# Mutating a nanobody against a DUF2853 family protein

The target was a DUF2853 family protein from Flavobacteriaceae.

Target sequence: MSKLDEKVGQYIEDVTKIVDKPDIDLLRKIAESMGPSIYNSDANTVASSDEEELKRVRKNFLVGKLGMEDSDKLNIAINAVIEKYGKSNRNKHRVVVYYLLTKYFNKEQVFK

Starting nanobody, the first reference: EVQLVESGGGLVQAGGSLRLSCVASGITGDLYFMAWYRQPPGNERDWVATIFGDKTFYADSVKGRFTVSRDNAKNTLYLQMNSLEPEDTATYYCWDYNRRIWGQGTLVTVSS

Co-folded model of the target and the binder:
Amino acid sequence: MSKLDEKVGQYIEDVTKIVDKPDIDLLRKIAESMGPSIYNSDANTVASSDEEELKRVRKNFLVGKLGMEDSDKLNIAINAVIEKYGKSNRNKHRVVVYYLLTKYFNKEQVFK
Amino acid sequence: EVQLVESGGGLVQAGGSLRLSCVASGITGDLYFMAWYRQPPGNERDWVATIFGDKTFYADSVKGRFTVSRDNAKNTLYLQMNSLEPEDTATYYCWDYNRRIWGQGTLVTVSS
């Protein structure tokens, strides 16, 4: 089992607990698009209590990758996704957060 | 040419069981990353189950009732469906995540 397969398996496990109709193909594509950062424990999770981390999610992912217009309304989506994943879960995989945001905004085409 | 061919569908009474097969032809190698989907009449195609390496994942609606498995010697993916309900009525499709191909579908009708 490759390192990628091990990580993708962890992401599938989390997503199938969170949503009724998981898009597993999209989840894998997002994991692949993030490259080797998924293996770096300093970079592969999202600390929901860290405001600077959430600003980076907004700027780098929502605006930079998904092409969203930068506005404070993006924070509403980020907070909704964090709540959906589970506020007390300190091991929120970045790939899963990005997946949930991609679905929130219907931006699946970015990863096709 | 690579094809996925589903079979084993039919009419079954509620509470019954059915085993679907998806035979892969023109393929060398394992059915490593495969899924079953279903499309109820007049509805969108819904995820049912995924097999990924040694791991299996299921939609909540089928968990405990359906089992996905494969036989690589026969190039066949299976879906064992137990305790069938009228809501399980659909055309069932297999999907190969790596080759990105669908089968033609096999119809399952569950009568009350």
């Amino acid at each position: 089992m490759s390192k990628l397969d091990e990580k993708v398996g962890q992401y599938i496990e989390d997503v199938t607990k969170i949503v009724d109709k998981p898009d597993i193909d999209l989840l894998r594509k997002i994991a692949e698009s993030m490259g080797p950062s998924i293996y770096n424990s300093d970079a592969n999770t999202v600390a929901s209590s860290d405001e600077e981390e959430l600003k980076r999610v907004r700027k780098n992912f929502l605006v930079g990758k998904l092409g969203m217009e930068d506005s404070d309304k993006l924070n509403i989506a980020i907070n909704a996704v964090i709540e959906k994943y589970g506020k007390s879960n300190r091991n929120k995989h970045r790939v899963v957060v990005y997946y949930l945001l991609t679905k929130y905004f219907n931006k699946e085409q970015v990863f096709k | 040419e690579v094809q996925l061919v589903e079979s084993g569908g039919g009419l079954v009474q509620a509470g019954g069981s059915l085993r679907l097969s998806c035979v892969a032809s023109g393929i060398t190698g394992d059915l490593y990353f495969m899924a079953w989907y279903r499309q109820p009449p007049g509805n969108e195609r819904d995820w049912v189950a995924t097999i990924f390496g040694d791991k299996t994942f299921y939609a909540d609606s089928v968990k405990g009732r359906f089992t996905v498995s494969r036989d690589n010697a026969k190039n066949t993916l299976y879906l064992q469906m137990n305790s069938l309900e009228p809501e399980d009525t659909a055309t069932y499709y297999c999907w190969d995540y790596n080759r990105r191909i669908w089968g033609q579908g096999t119809l399952v009708t569950v009568s009350s």

All structures and binding outcomes were estimated by computation, and none was measured.

## 1. Tyrosine 32 to aspartate

Predicted binding was severely impaired by mutating tyrosine 32 to aspartate in the binder's CDR1. Tyr32 had rested against target Asp5 and hydrogen-bonded to it, whereas the mutant could not be placed reliably. Setting one carboxylate beside another probably turned attraction into repulsion.

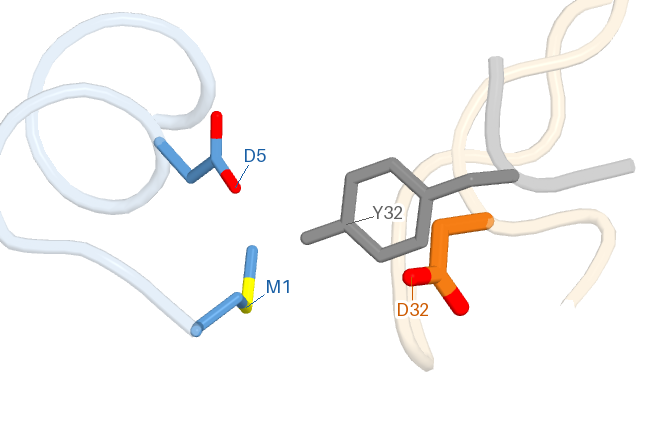
Tyrosine 32 to aspartate near target Met1 and Asp5, with the old side chain gray, the new one orange and target residues blue. Only one of the repeated predictions is pictured each time, with dashes for its possible hydrogen bonds; some don't hold up in repeat predictions, and the text doesn't count them.

## 2. Phenylalanine 57 to glutamate

Modeling suggested that, upon mutation of phenylalanine 57 to glutamate in CDR2, the binder lost much of its affinity. The ring had covered the target's helical residues Ile12 and Glu13. No convincing complex emerged, plausibly because glutamate offered Ile12 little nonpolar surface and repelled Glu13.

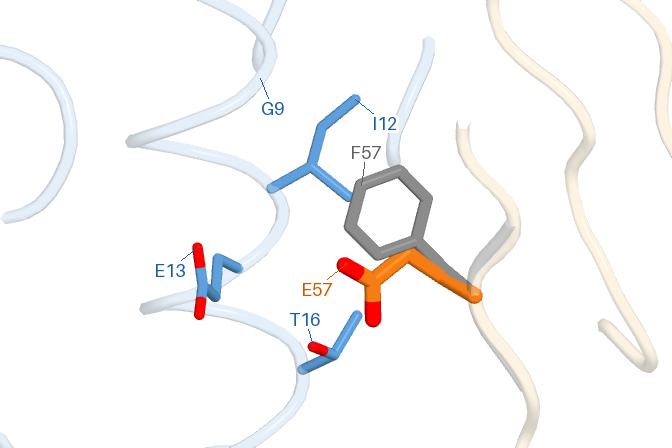
Phenylalanine 57 to glutamate, laid onto the reference pose beside target Gly9, Ile12, Glu13 and Thr16.

## 3. Asparagine 98 to leucine

With asparagine 98 to leucine in CDR3, predicted affinity sank far below the reference. Binder Asn98 had hydrogen-bonded to target Arg28. A leucine side chain could not supply that bond, which may explain why the mutant had no well-defined binding mode.

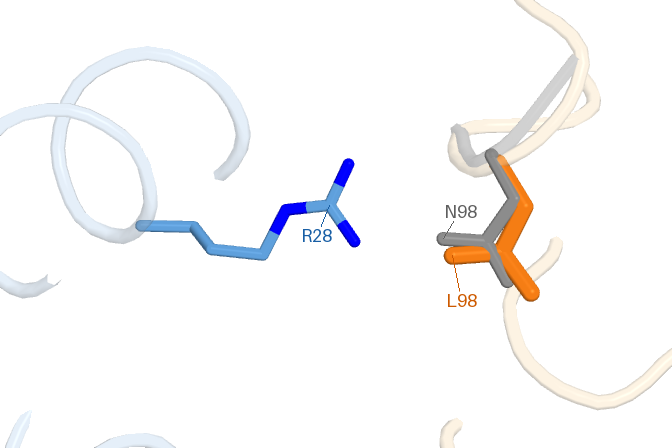
Asparagine 98 to leucine, laid onto the reference pose beside target Arg28.

## 4. Phenylalanine 57 to proline

Phenylalanine 57 to proline was predicted to impair binding greatly. The ring that had met target Ile12 and Glu13 was gone, and the binder's placement became uncertain. Proline probably lacked the reach to replace it and may also have distorted the CDR2 backbone.

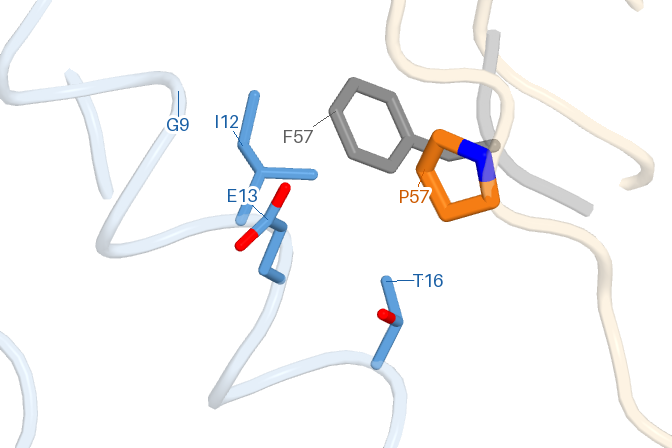
Phenylalanine 57 to proline, with target Gly9, Ile12, Glu13 and Thr16.

## 5. Phenylalanine 57 to tryptophan

Next came phenylalanine 57 to tryptophan, which improved modeled binding. Trp57 kept the contacts with target Ile12 and Glu13, extended to Gly9 and Thr16, and hydrogen-bonded to Glu13. The larger indole, with its NH donor, apparently suited this partly polar helix face in the current design. This mutant became the reference.

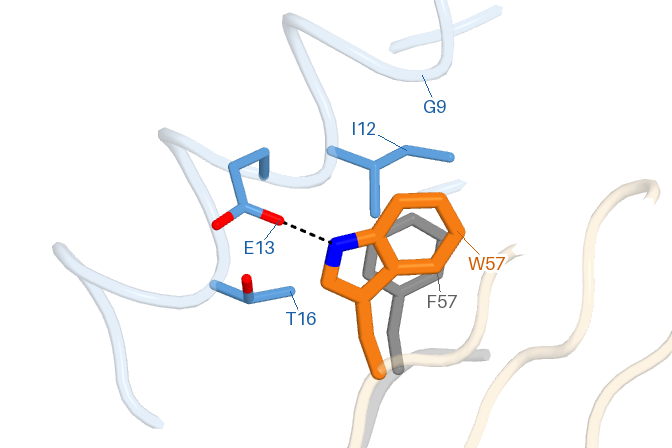
Phenylalanine 57 to tryptophan, with target Gly9, Ile12, Glu13 and Thr16.

## 6. Mutations at positions 52, 97 and 98

Bearing phenylalanine 52 to arginine, tyrosine 97 to tryptophan and asparagine 98 to valine, the binder was expected to bind far less strongly. In CDR2, Phe52 had lain against target Asp5, Val8, Gly9 and Ile12. In CDR3, Tyr97 had contacted target Ile24 and Asp25, while its backbone and Asn98 both hydrogen-bonded to target Arg28.

The mutant yielded no trustworthy complex. A charge on a largely nonpolar patch, a bulkier ring or a lost polar partner could each have contributed, but their effects were not separable.

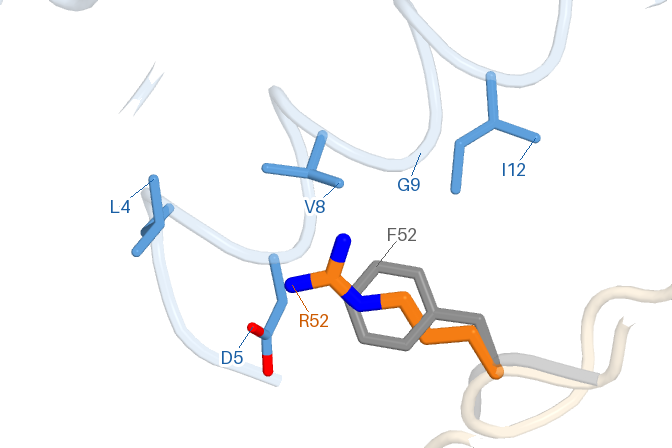
Phenylalanine 52 to arginine, laid onto the reference pose beside target Leu4, Asp5, Val8, Gly9 and Ile12.

## 7. Aspartate 54 to asparagine

Computed binding was essentially preserved under aspartate 54 to asparagine in CDR2. Asp54 had no consistent partner, and Asn54 only grazed target Met1, so the charge at this peripheral site seemed to matter little. The mutation was not kept.

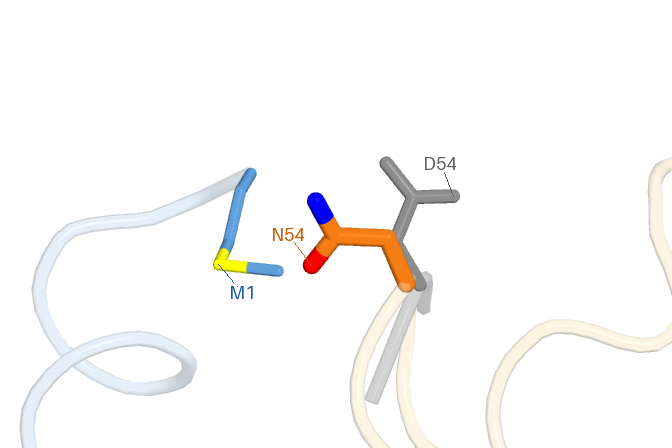
Aspartate 54 to asparagine, with target Met1.

## 8. Asparagine 98 to aspartate

Modeling indicated that asparagine 98 to aspartate cost the binder a great deal of affinity. Aspartate might have turned the hydrogen bond with target Arg28 into a salt bridge, yet no dependable binding geometry was found. The contacts did not explain this, and the reference stood.

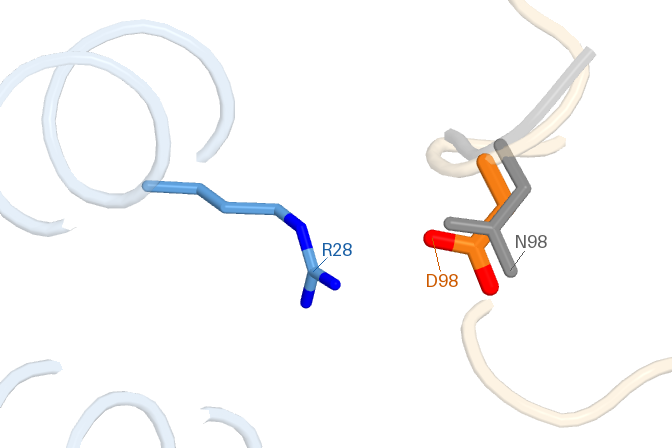
Asparagine 98 to aspartate, with target Arg28.

## 9. Mutations at positions 32, 53 and 98

With tyrosine 32 to arginine, glycine 53 to valine and asparagine 98 to aspartate, predicted affinity rose above the reference. Arg32 replaced a hydrogen bond to target Asp5 with a salt bridge. In CDR2, Gly53 had only brushed target Met1, whereas Val53 pressed against both Met1 and Asp5. Asp98 formed a salt bridge with target Arg28.

Asp98 had fared badly alone, so its effect evidently depended on the accompanying mutations, which perhaps steadied the binder enough for that bridge to form. No single mutation could be credited, and all three entered the reference.

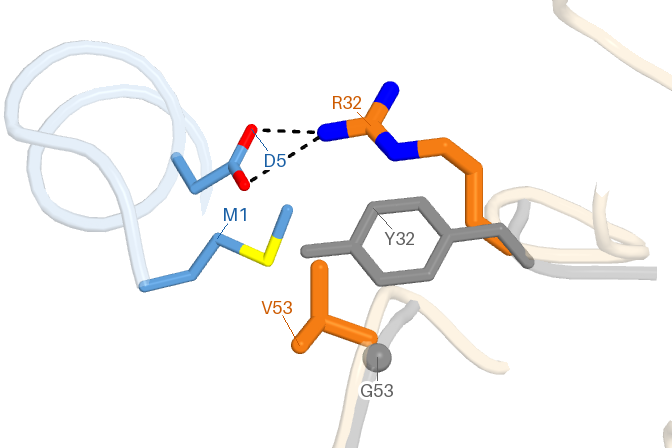
Tyrosine 32 to arginine and glycine 53 to valine, with target Met1 and Asp5.

## 10. Tryptophan 57 to phenylalanine

Reverting tryptophan 57 to phenylalanine made little difference to predicted binding. Phe57 still touched target Ile12 and Glu13 but gave up Gly9, Thr16 and the hydrogen bond. Those extras may have mattered less once the new contacts elsewhere were in place. The reference retained Trp57.

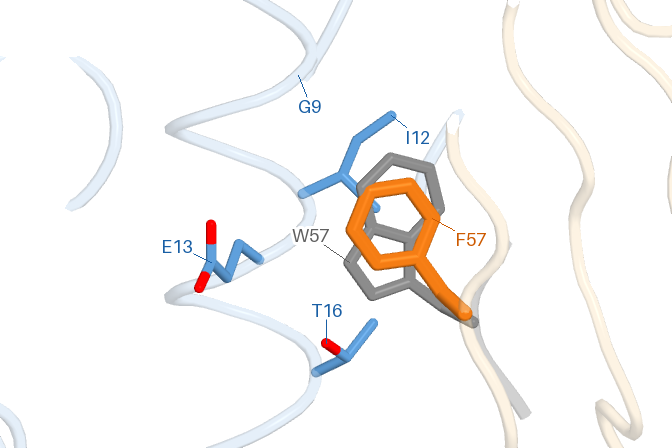
Tryptophan 57 to phenylalanine, with target Gly9, Ile12, Glu13 and Thr16.

## 11. Mutations at positions 52, 57 and 97

This mutant combined phenylalanine 52 to isoleucine, tryptophan 57 to phenylalanine and tyrosine 97 to leucine, which sharply worsened modeled binding. Ile52 touched target Met1 and Asp5, leaving Val8, Gly9 and Ile12. Phe57 lost target Thr16 and the bond to Glu13. Leu97 kept target Ile24 and the backbone bond to Arg28 but lost Asp25.

Among other shifts, binder Phe33 traded target Ile12 for Val8, and binder Thr50 left target Ile24. Since Phe57 alone had been tolerated, suspicion fell on Ile52, Leu97 or the combination.

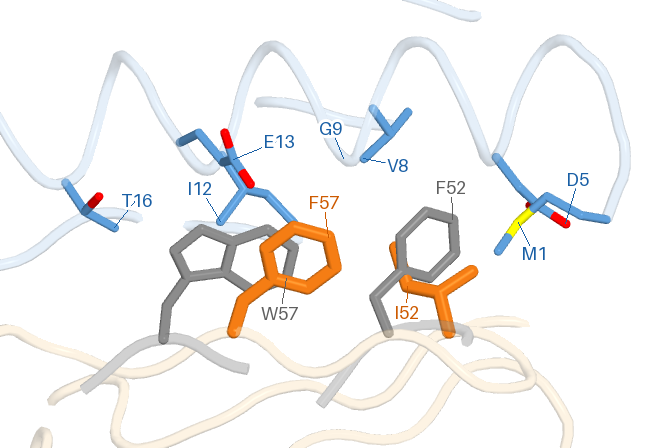
Tryptophan 57 to phenylalanine and phenylalanine 52 to isoleucine, with target Met1, Asp5, Val8, Gly9, Ile12, Glu13 and Thr16.

## 12. Phenylalanine 52 to threonine

Carrying phenylalanine 52 to threonine, the binder was predicted to bind much more weakly. Without the ring against target Asp5, Val8, Gly9 and Ile12, it found no clear seat. Threonine, short, polar and beta-branched, probably covered that patch poorly.

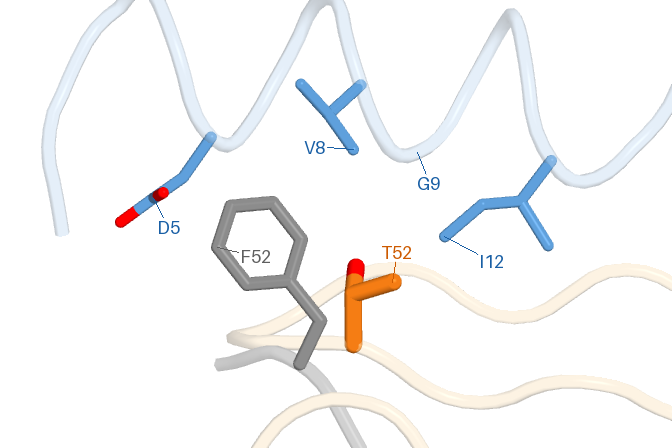
Phenylalanine 52 to threonine, with target Asp5, Val8, Gly9 and Ile12.

## 13. Phenylalanine 52 to tyrosine

Predicted binding was impaired under phenylalanine 52 to tyrosine. Tyr52 stayed against target Asp5, Val8 and Ile12 and added a hydrogen bond to Asp5, but lost Gly9. The new bond may not have repaid the cost of fitting a hydroxyl there and stripping away its water.

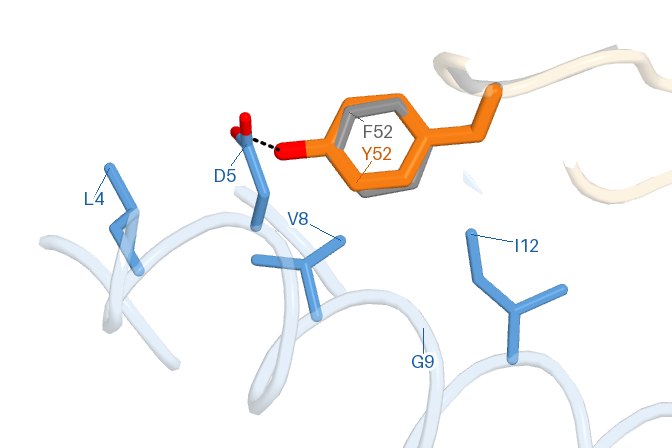
Phenylalanine 52 to tyrosine, with target Leu4, Asp5, Val8, Gly9 and Ile12.

## 14. Aspartate 98 to lysine

Modeling suggested a large loss of affinity upon mutation of aspartate 98 to lysine. The carboxylate that had paired with target Arg28 was removed, and the complex could no longer be modeled with confidence. Lysine's positive charge likely repelled that arginine.

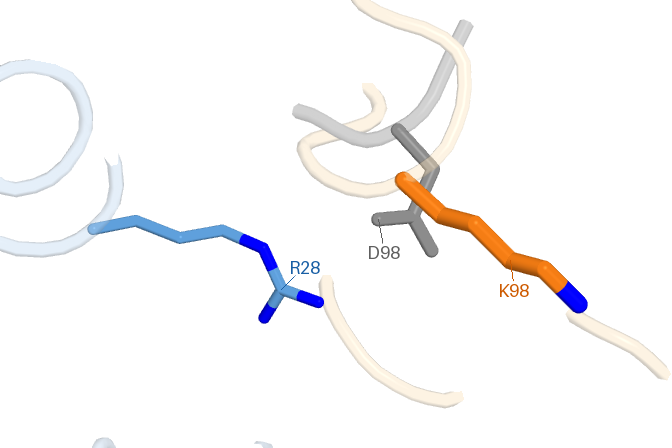
Aspartate 98 to lysine, with target Arg28.

## 15. Phenylalanine 52 to lysine

The phenylalanine 52 to lysine mutant's computed affinity fell far below the reference. No credible arrangement replaced the ring's contacts along the helix. Although target Asp5 offered an opposite charge, lysine was probably a poor match for neighboring Val8 and Ile12.

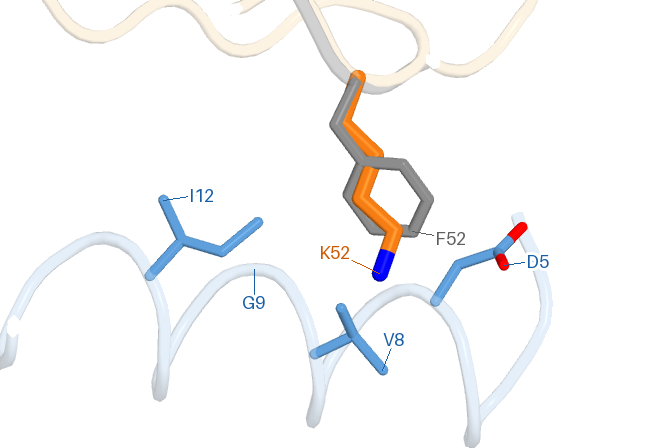
Phenylalanine 52 to lysine, laid onto the reference pose beside target Asp5, Val8, Gly9 and Ile12.

## 16. Phenylalanine 52 to leucine

Phenylalanine 52 to leucine was predicted to improve binding. Leu52 kept target Asp5 and Val8 but released Gly9 and Ile12, while binder Phe33 gained contact with target Val8. Binder Arg100 no longer lay near the like-charged target Arg28, although binder Arg32 now did.

These contacts did not fully explain the gain. Leucine may have let its neighbors settle better while remaining nonpolar and avoiding the beta-branching of isoleucine and threonine. The mutation was kept.

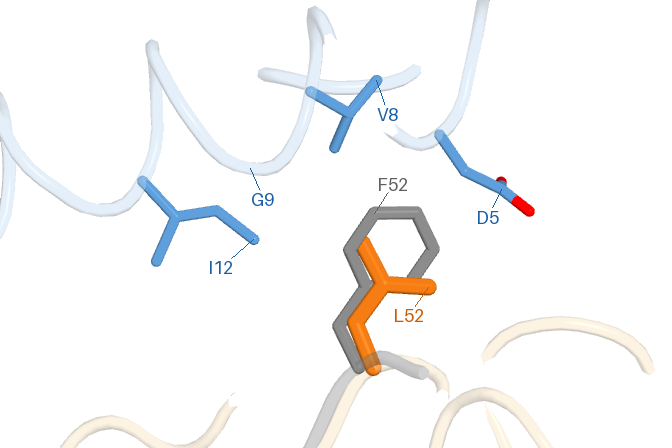
Phenylalanine 52 to leucine, with target Asp5, Val8, Gly9 and Ile12.

## What the predictions favored

The best design was mutant 16, which differed from the start by Arg32, Leu52, Val53, Trp57 and Asp98. Its interface was modeled confidently, and its predicted binding was far better than that of the starting nanobody.

Final sequence: EVQLVESGGGLVQAGGSLRLSCVASGITGDLRFMAWYRQPPGNERDWVATILVDKTWYADSVKGRFTVSRDNAKNTLYLQMNSLEPEDTATYYCWDYDRRIWGQGTLVTVSS

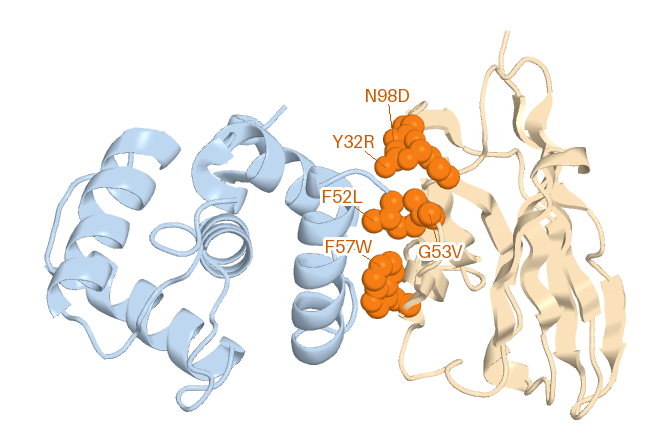
The whole final complex, with the target pale blue, the binder pale orange and side chains that differ from the start as orange spheres.

The predictions favored a nonpolar center against the target's helices. Binder position 52 did best with leucine, then phenylalanine, against target Val8. Position 57 suited an aromatic ring over target Ile12 and Glu13, with tryptophan's advantage depending on the background. Binder Phe33, Trp47, Thr50 and Tyr97 gathered around target Ile24, though none was tested alone.

Around this center, the predictions favored complementary charges: binder Arg32 facing target Asp5 and binder Asp98 facing target Arg28, supported only as a set with binder Val53 against target Met1. The unmutated binder residues Asp46 and Arg100 added salt bridges to target Lys21 and Asp25, respectively.

They disfavored like charges opposite a target partner (aspartate at binder position 32, glutamate at 57, lysine at 98), polar or charged side chains at 52, proline at 57, and either leucine or an unaccompanied aspartate at 98.